# Nanobody variants against an Arthrobacter terrae DUF2087 domain-containing protein

Target sequence: MLTGIPRNAADRDEVLAHLVIRLFGTEDVLSEPEVNRLLSTVTADVPTLRRALVDFAFLRRDRDGSLYWRTA

Starting nanobody: QVQLQESGGGLVQAGGSLRLSCAASGTFLRNQIMGWYRQAPGKQREWVAGINFRGSAAYADFVKGRFTISRDNAKNTVFLQMNSLKPEDTAVYYCNRVEPEDDDDVVPWGKGTQVTVSS

The predicted pose of the binder on its target:
């Protein structure tokens, strides 16, 4: 269970990379509710974690937030 | 010049089926994430389904297993199979590239194809 995102960039990126590999397929596309369901298994604060995965380029999304996919 | 042409719409009774097609010219769809969208009178265009280059697909919650998006890269075409149609599915349907939030390239919308579901 993740209680917060590390402030140190190297630790943050390690945590986020681990989570993206654990939770998402490399070439899958997902709706926002599907992303939220997966993130809810590891955090109580889904919006914060989802934002971080996008901001630090582990996920991409369309302009409306309808569709998400892994960057790599 | 990229152009998208939607077809396959029509008038159908509730519970019926339609298959929509989206043909592209001026670009190759094989490397694009593609989507279907719809717009009912007086409403904003809304996302219906998306599909990536390898055929992985996602759907809006209102689809509830009734629609299937697919692609044929050799024909440069994307499809939407619509089953168990309801009157609330009545709209003009459009295809387009799914645009990443950080990408400013724009593909013009096509004319769309009208789907009308009567009770």
């Amino acid at each position: 269970m993740l209680t917060g995102i590390p402030r140190n960039a190297a630790d943050r990126d390690e945590v986020l990379a681990h989570l993206v590999i654990r939770l998402f397929g490399t070439e899958d596309v997902l709706s926002e509710p599907e992303v939220n369901r997966l993130l809810s298994t590891v955090t109580a604060d889904v919006p914060t974690l989802r934002r971080a995965l996008v901001d630090f380029a582990f996920l991409r999304r369309d302009r409306d937030g309808s569709l998400y996919w892994r960057t790599a | 010049q990229v152009q998208l042409q939607e077809s396959g719409g029509g008038l159908v009774q509730a519970g019926g089926s339609l298959r929509l097609s989206c043909a592209a010219s001026g670009t190759f769809l094989r490397n694009q994430i593609m989507g279907w969208y719809r717009q009912a009178p007086g409403k904003q265009r809304e996302w219906v389904a998306g599909i990536n280059f390898r055929g992985s697909a996602a759907y809006a919650d209102f689809v509830k297993g009734r629609f299937t998006i697919s692609r044929d890269n050799a024909k440069n075409t994307v499809f939407l199979q619509m089953n168990s149609l309801k009157p609330e599915d009545t709209a003009v349907y459009y295809c387009n590239r799914v645009e990443p939030e950080d990408d400013d390239d724009v593909v013009p919308w096509g004319k769309g194809t009208q789907v009308t579901v009567s009770s």

The site on this DUF2087 protein includes an acidic loop followed by nonpolar residues (Glu27, Asp28, Val29, Leu30), an arginine-rich stretch (Arg60, Arg61, Asp62, Arg63), and the strand residues Leu67 and Trp69. The binder's CDR2 meets the acidic loop, and its CDR3 meets the arginines. Numbering is sequential along each chain and follows no antibody scheme.

All structures and binding effects here are computed predictions, not measurements. Each variant is compared with the baseline, the best design up to that point.

## Aspartate 103 to glutamate

Carrying aspartate 103 to glutamate, the binder is predicted to bind much like the baseline. The longer CDR3 side chain adds a salt bridge to the target's Arg60 and keeps its backbone hydrogen bond to Arg63. The binder's Glu99 loses its own bond to Arg63, which may cancel the gain. The baseline stays.

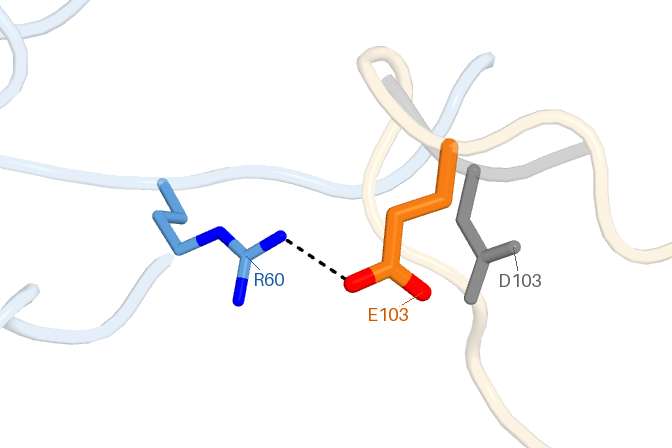
Aspartate 103 to glutamate beside Arg60, with the old side chain gray, the new one orange and target residues blue. In every panel, a dashed line is a polar contact in that particular model; only those that persist from model to model count as bonds in the text.

## Isoleucine 33 to valine

Isoleucine 33 to valine is predicted to make a much worse binder. Ile33, in CDR1, rests against the target's Trp69, while the valine variant cannot be placed reliably. Valine is just one carbon smaller, suggesting that this hydrophobic contact needs isoleucine's reach.

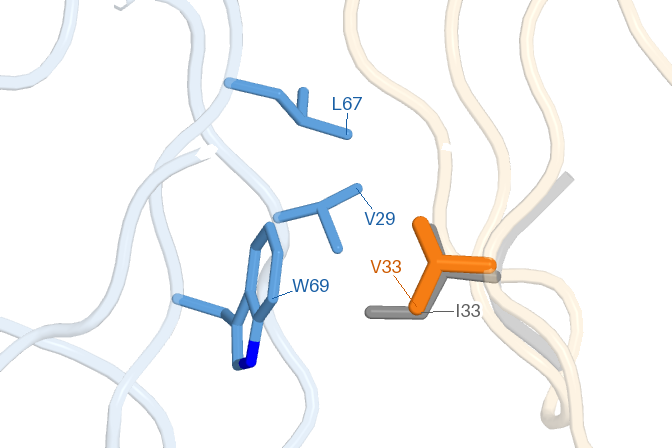
Isoleucine 33 to valine, with the target's Val29, Leu67 and Trp69.

## Alanine 58 to valine

The alanine 58 to valine change is predicted to hurt binding. Ala58, in CDR2, sits against the target's Val29 and Leu30. No dependable complex emerges with valine, whose branched side chain may be too large for the space.

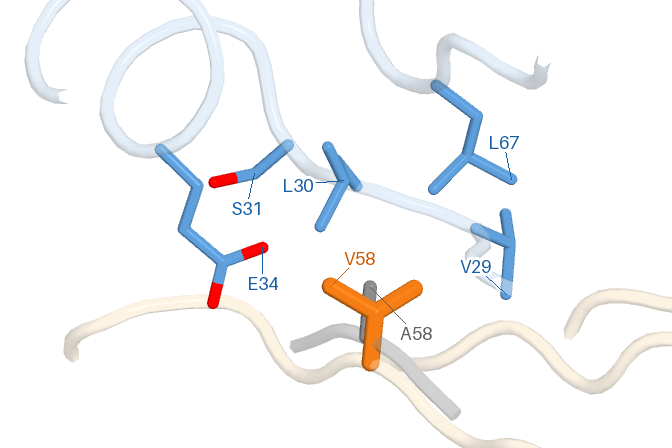
Alanine 58 to valine, with the target's Val29, Leu30, Ser31 and Leu67.

## Arginine 30 to glycine and proline 100 to alanine

With arginine 30 to glycine and proline 100 to alanine, the complex is expected to form about as readily. Position 30, in CDR1, has no lasting target contact either way. In CDR3, Pro100 touches the target's Arg60 and Trp69, and alanine keeps only Trp69. The binder's Asp103 gains a salt bridge to Arg60, possibly compensating. Neither change is kept.

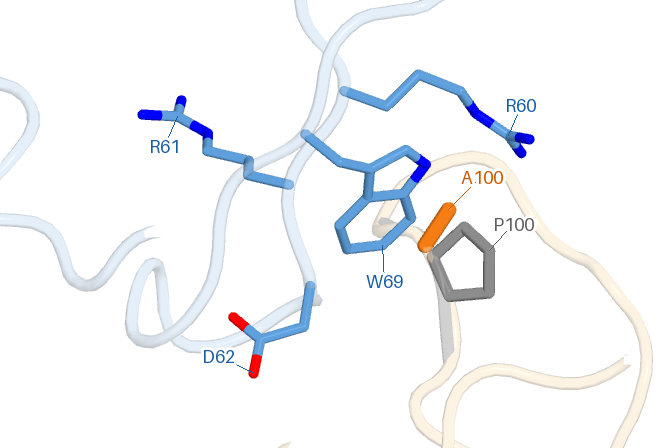
Proline 100 to alanine, with the target's Arg60, Arg61, Asp62 and Trp69.

## Arginine 54 to threonine and serine 56 to tyrosine

After arginine 54 to threonine and serine 56 to tyrosine, the binder is expected to bind far more loosely. In the baseline's CDR2, Arg54 lies against the target's Glu27 and Ser56 hydrogen-bonds to the Val29 backbone. The variant's position on the target is uncertain. A shorter side chain at 54, extra bulk at 56, or both could be responsible.

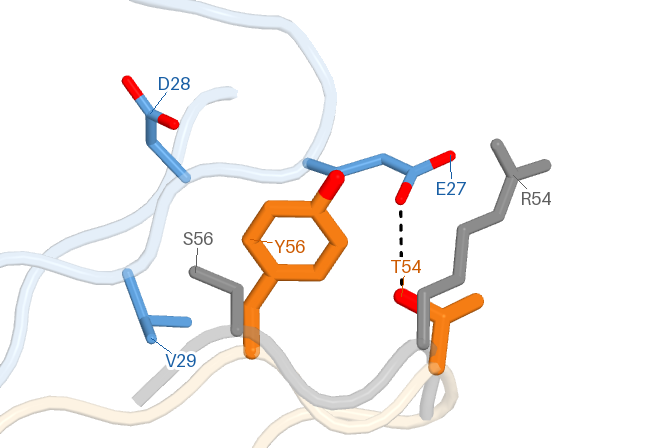
Arginine 54 to threonine and serine 56 to tyrosine, with the target's Glu27, Asp28 and Val29.

## Glutamate 101 to alanine

Carrying glutamate 101 to alanine, the binder is severely impaired in predicted binding. Glu101, in CDR3, pairs backbone to backbone with the target's Arg61, forms a salt bridge with it and also touches Arg63. Alanine could still pair through its backbone, yet gives no reliable complex, so the long acidic side chain appears to matter.

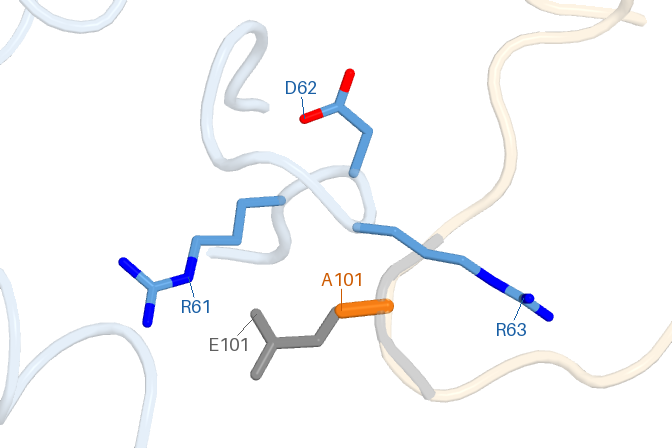
Glutamate 101 to alanine, with the target's Arg61, Asp62 and Arg63.

## Serine 56 to histidine

Serine 56 to histidine is predicted to be a neutral change. The hydrogen bond moves from the target's Val29 backbone to that of Glu27, and histidine also leans on Glu27. One polar contact seems to replace another, and a ring is evidently tolerated here. The baseline keeps serine.

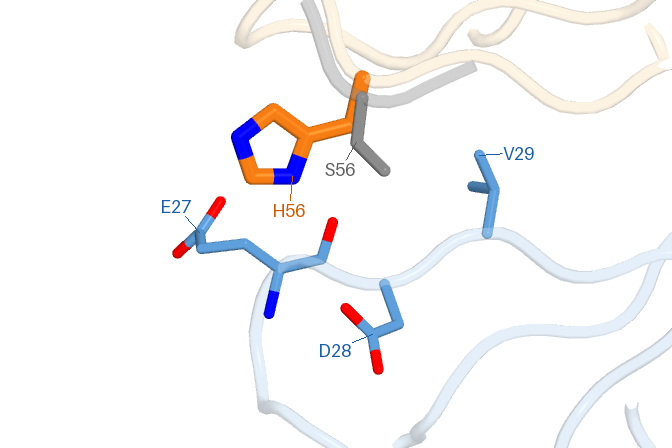
Serine 56 to histidine, with the target's Glu27, Asp28 and Val29.

## Glutamate 99 to aspartate

The glutamate 99 to aspartate change greatly hurts modelled binding. Glu99, in CDR3, makes a backbone-to-backbone hydrogen bond with the target's Arg63, and the variant has no well-defined placement. Aspartate retains both charge and backbone groups, so the contacts do not explain the loss. It may favor a different loop shape.

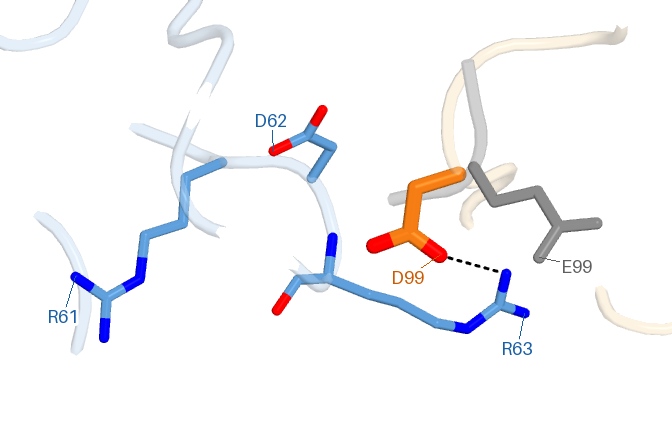
Glutamate 99 to aspartate, with the target's Arg61, Asp62 and Arg63.

## Alanine 58 to serine

When alanine 58 changes to serine, the complex is predicted to form less readily, and its arrangement becomes uncertain. Serine adds little bulk but brings a hydroxyl toward the target's nonpolar Val29 and Leu30. Together with valine, this suggests a need for something both small and nonpolar.

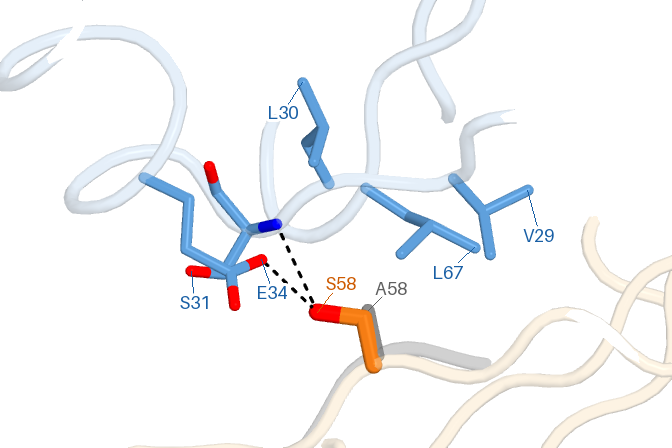
Alanine 58 to serine, with the target's Val29, Leu30, Ser31 and Leu67.

## Proline 100 to arginine

After proline 100 to arginine, the binder is expected to bind much more weakly. No trustworthy complex is found. A long, positive side chain replaces a compact ring beside the target's Arg60 and Trp69, so repulsion and crowding are both plausible.

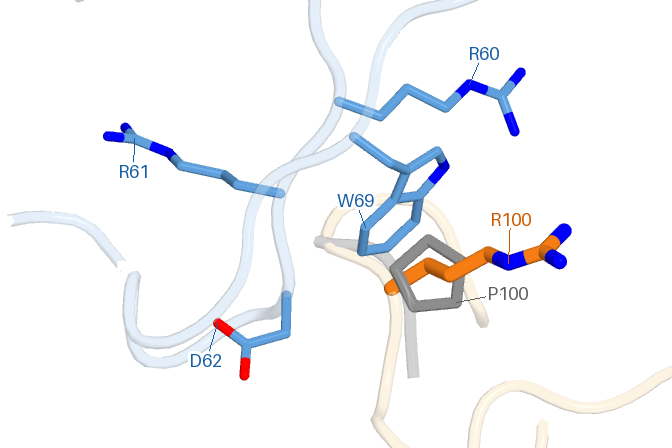
Proline 100 to arginine, with the target's Arg60, Arg61, Asp62 and Trp69.

## Alanine 58 to leucine and glutamate 101 to aspartate

Carrying alanine 58 to leucine and glutamate 101 to aspartate, the binder falls far below the baseline in predicted binding and cannot be positioned with confidence. Leucine may crowd the target's Val29 and Leu30, while aspartate may fall short of Arg61. Their effects cannot be separated.

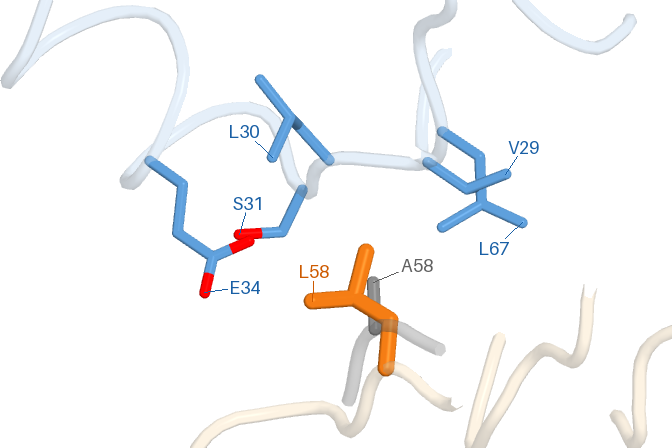
Alanine 58 to leucine, with the target's Val29, Leu30, Ser31 and Leu67.

## Proline 100 to alanine

Proline 100 to alanine, on its own, is predicted to be neutral. Alanine again keeps the target's Trp69 and gives up Arg60, which the binder's Asp103 takes up in a salt bridge. The binder's Glu101 loses touch with Arg63. A small nonpolar residue seems sufficient, but proline stays in the baseline.

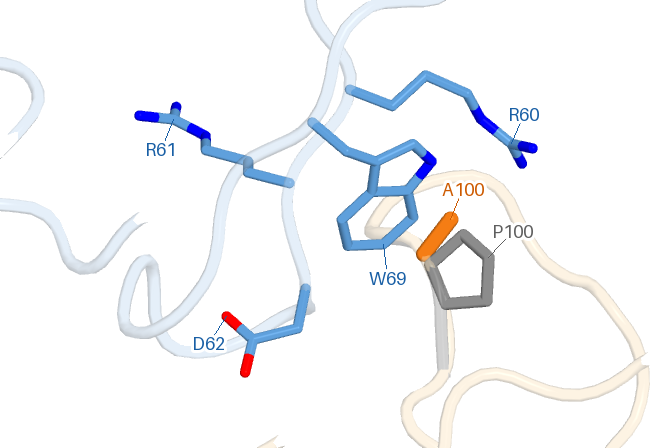
Proline 100 to alanine, with the target's Arg60, Arg61, Asp62 and Trp69.

## Phenylalanine 53 to serine

The phenylalanine 53 to serine change is predicted to help binding. Neither residue at this CDR2 position makes a consistent target contact, so the contacts offer no explanation. Removing the ring may let the loop settle more favorably. This variant becomes the baseline.

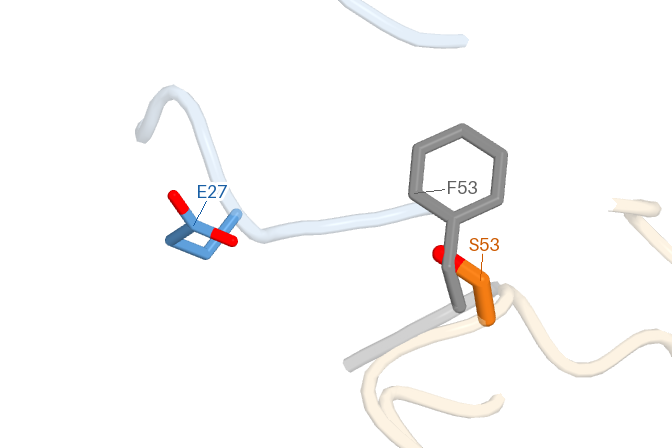
Phenylalanine 53 to serine, with the target's Glu27.

## Isoleucine 33 to aspartate and proline 100 to alanine

With isoleucine 33 to aspartate and proline 100 to alanine, the complex is expected to form far less readily, and no reliable structure emerges. Both original residues touch the target's Trp69. Since Ala100 is tolerated alone in the earlier baseline, the likelier cause is Asp33, a short, charged residue in place of a hydrophobic contact.

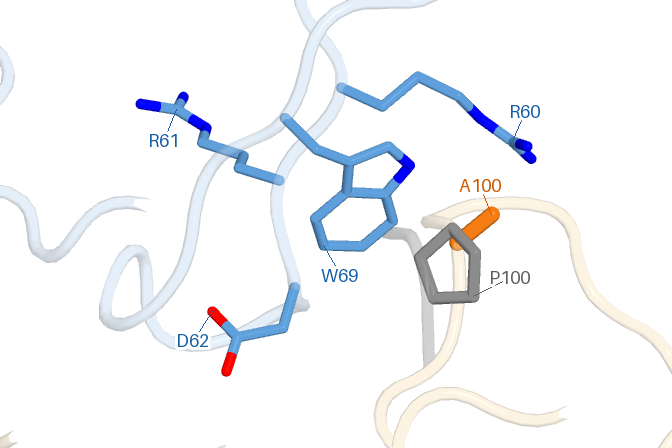
Proline 100 to alanine, with the variant laid onto the earlier design's pose beside the target's Arg60, Arg61, Asp62 and Trp69.

## Glutamate 99 to proline

After glutamate 99 to proline, the binder is predicted to bind more tightly. Proline lacks a backbone NH and only grazes the target's Arg61, Asp62 and Arg63. The binder's backbone bonds to Arg63 from positions 99 and 103 disappear, as does its Val98 contact with Trp69, while its Glu101 gains a contact with Asp62. With more lost than gained, the benefit may come from stiffening CDR3 in a suitable shape. Pro99 joins Ser53 in the baseline.

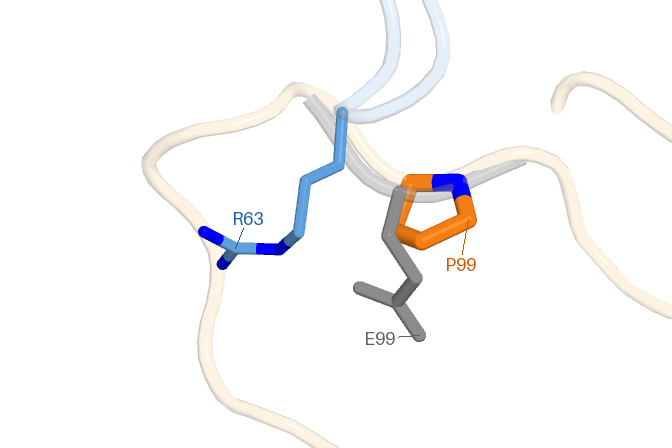
Glutamate 99 to proline, with the target's Arg63.

## Arginine 54 to tyrosine and alanine 57 to arginine

Carrying arginine 54 to tyrosine and alanine 57 to arginine, the binder improves on the baseline in predicted binding. In this baseline, Arg54 forms a salt bridge with the target's Glu27. Tyrosine gives that up but still lies against Glu27, perhaps offering a firmer surface. Position 57, also in CDR2, merely brushes the target's Val29 before and after, though arginine's charge may suit the acidic loop. The binder's Ser56 gains a contact with Asp28. Neither change is isolated, and both enter the baseline.

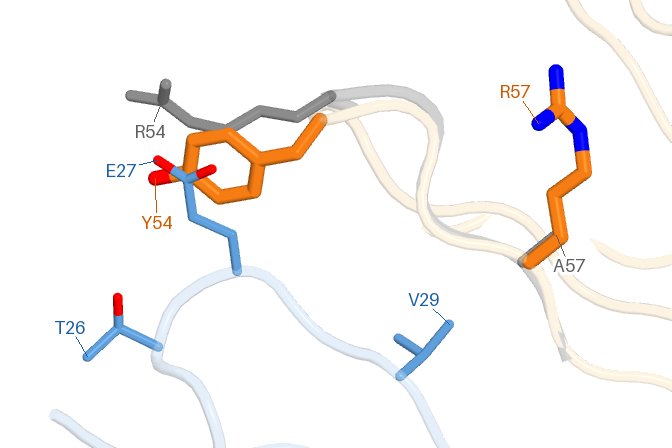
Arginine 54 to tyrosine and alanine 57 to arginine, with the target's Thr26, Glu27 and Val29.

## Asparagine 52 to serine and aspartate 103 to glutamate

Asparagine 52 to serine with aspartate 103 to glutamate is expected to make a far worse binder. Ser52, in CDR2, keeps asparagine's hydrogen bond to the target's Glu27 backbone and its contact with Val29. Glu103 adds an Arg60 salt bridge and a backbone bond to Arg63, while the binder's Ile33 and Val98 gain contacts with Val29 and Trp69, respectively. None of this explains the drop. Glu103 is neutral in the starting design, which tentatively points to Ser52.

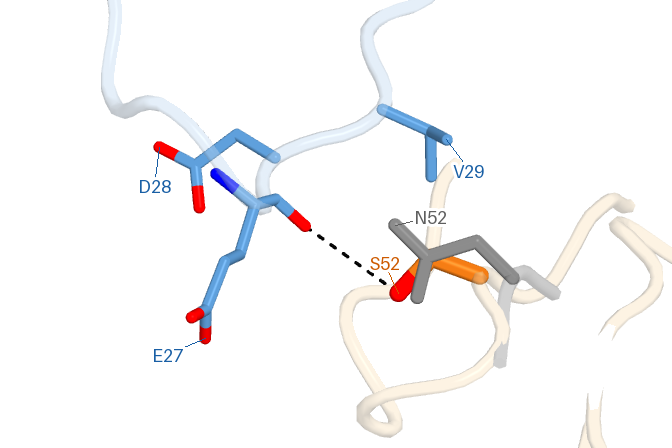
Asparagine 52 to serine, with the target's Glu27, Asp28 and Val29.

## Tyrosine 54 to arginine and proline 100 to alanine

Changing tyrosine 54 to arginine and proline 100 to alanine is predicted to hurt binding greatly. Arg54 still touches the target's Glu27, and Ala100 keeps Trp69 but loses Arg60. Alanine's earlier neutrality suggests that losing tyrosine matters, although Pro100 may count for more now that it follows Pro99.

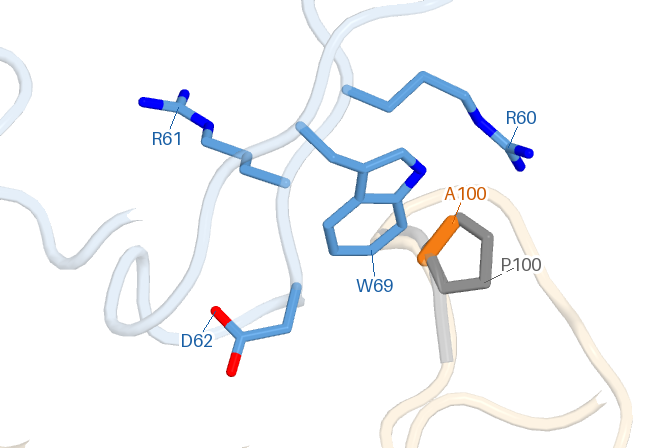
Proline 100 to alanine, with the target's Arg60, Arg61, Asp62 and Trp69.

## Tyrosine 54 to arginine and proline 99 to glutamate

With tyrosine 54 to arginine and proline 99 to glutamate, the modelled complex forms far less readily. Arg54 regains its salt bridge to the target's Glu27, Glu99 makes a backbone bond and a salt bridge with Arg63, and the binder's Val98 touches Trp69 again. These added contacts do not account for the outcome, which fits the idea that ring packing and loop rigidity matter more here.

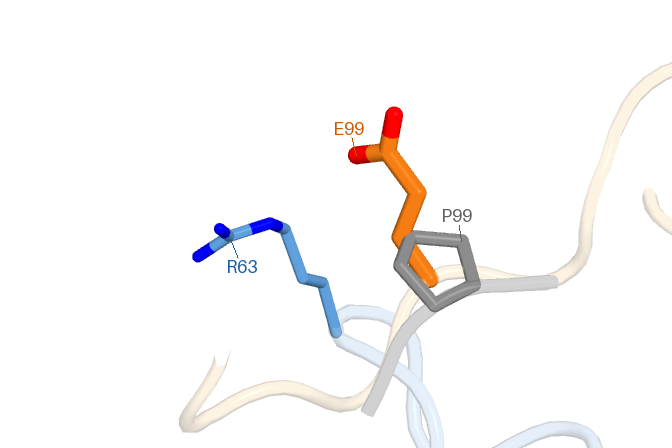
Proline 99 to glutamate, with the target's Arg63.

## The final design

The best design carries phenylalanine 53 to serine, arginine 54 to tyrosine, alanine 57 to arginine and glutamate 99 to proline. It is predicted to bind far better than the starting nanobody, with moderate confidence in the modelled interface.

Final sequence: QVQLQESGGGLVQAGGSLRLSCAASGTFLRNQIMGWYRQAPGKQREWVAGINSYGSRAYADFVKGRFTISRDNAKNTVFLQMNSLKPEDTAVYYCNRVPPEDDDDVVPWGKGTQVTVSS

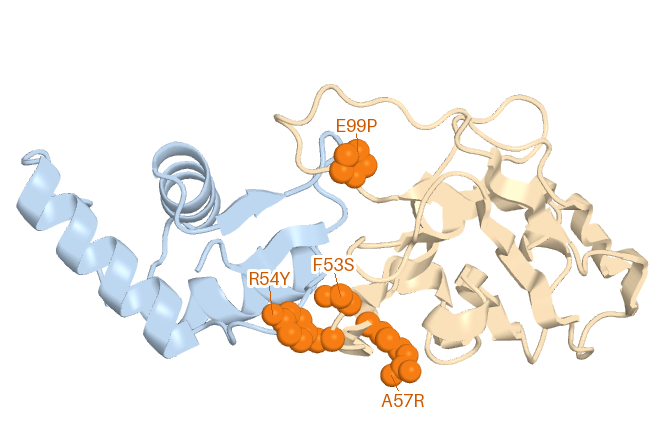
The final complex, with the target pale blue, the binder pale orange and side chains that differ from the start as orange spheres.

## What the target wants from a binder

The predictions favor closely fitted nonpolar contacts: Ile33 against the target's Trp69, a compact residue such as Pro100 beside that same ring, and small Ala58 against Val29 and Leu30. The binder's framework Trp47 and CDR3 Val98 also cover the target's Leu67, though neither is varied.

At the target's acidic loop, they favor Asn52 and Ser56 bonding to the backbone, with histidine tolerated at 56, alongside Ser53 and the Tyr54 and Arg57 pair. At the target's arginines, they favor an acidic, probably stiff CDR3, with Pro99 shaping the loop, Glu101 engaging Arg61, and Asp102 and Asp104 forming salt bridges to Arg60 and Arg63.

They disfavor a shorter side chain at binder position 33, bulk or polarity at 58, aspartate at 99, arginine at 100 and removal of the acid at 101. An extra salt bridge or hydrogen bond is not, by itself, a sign of better predicted binding.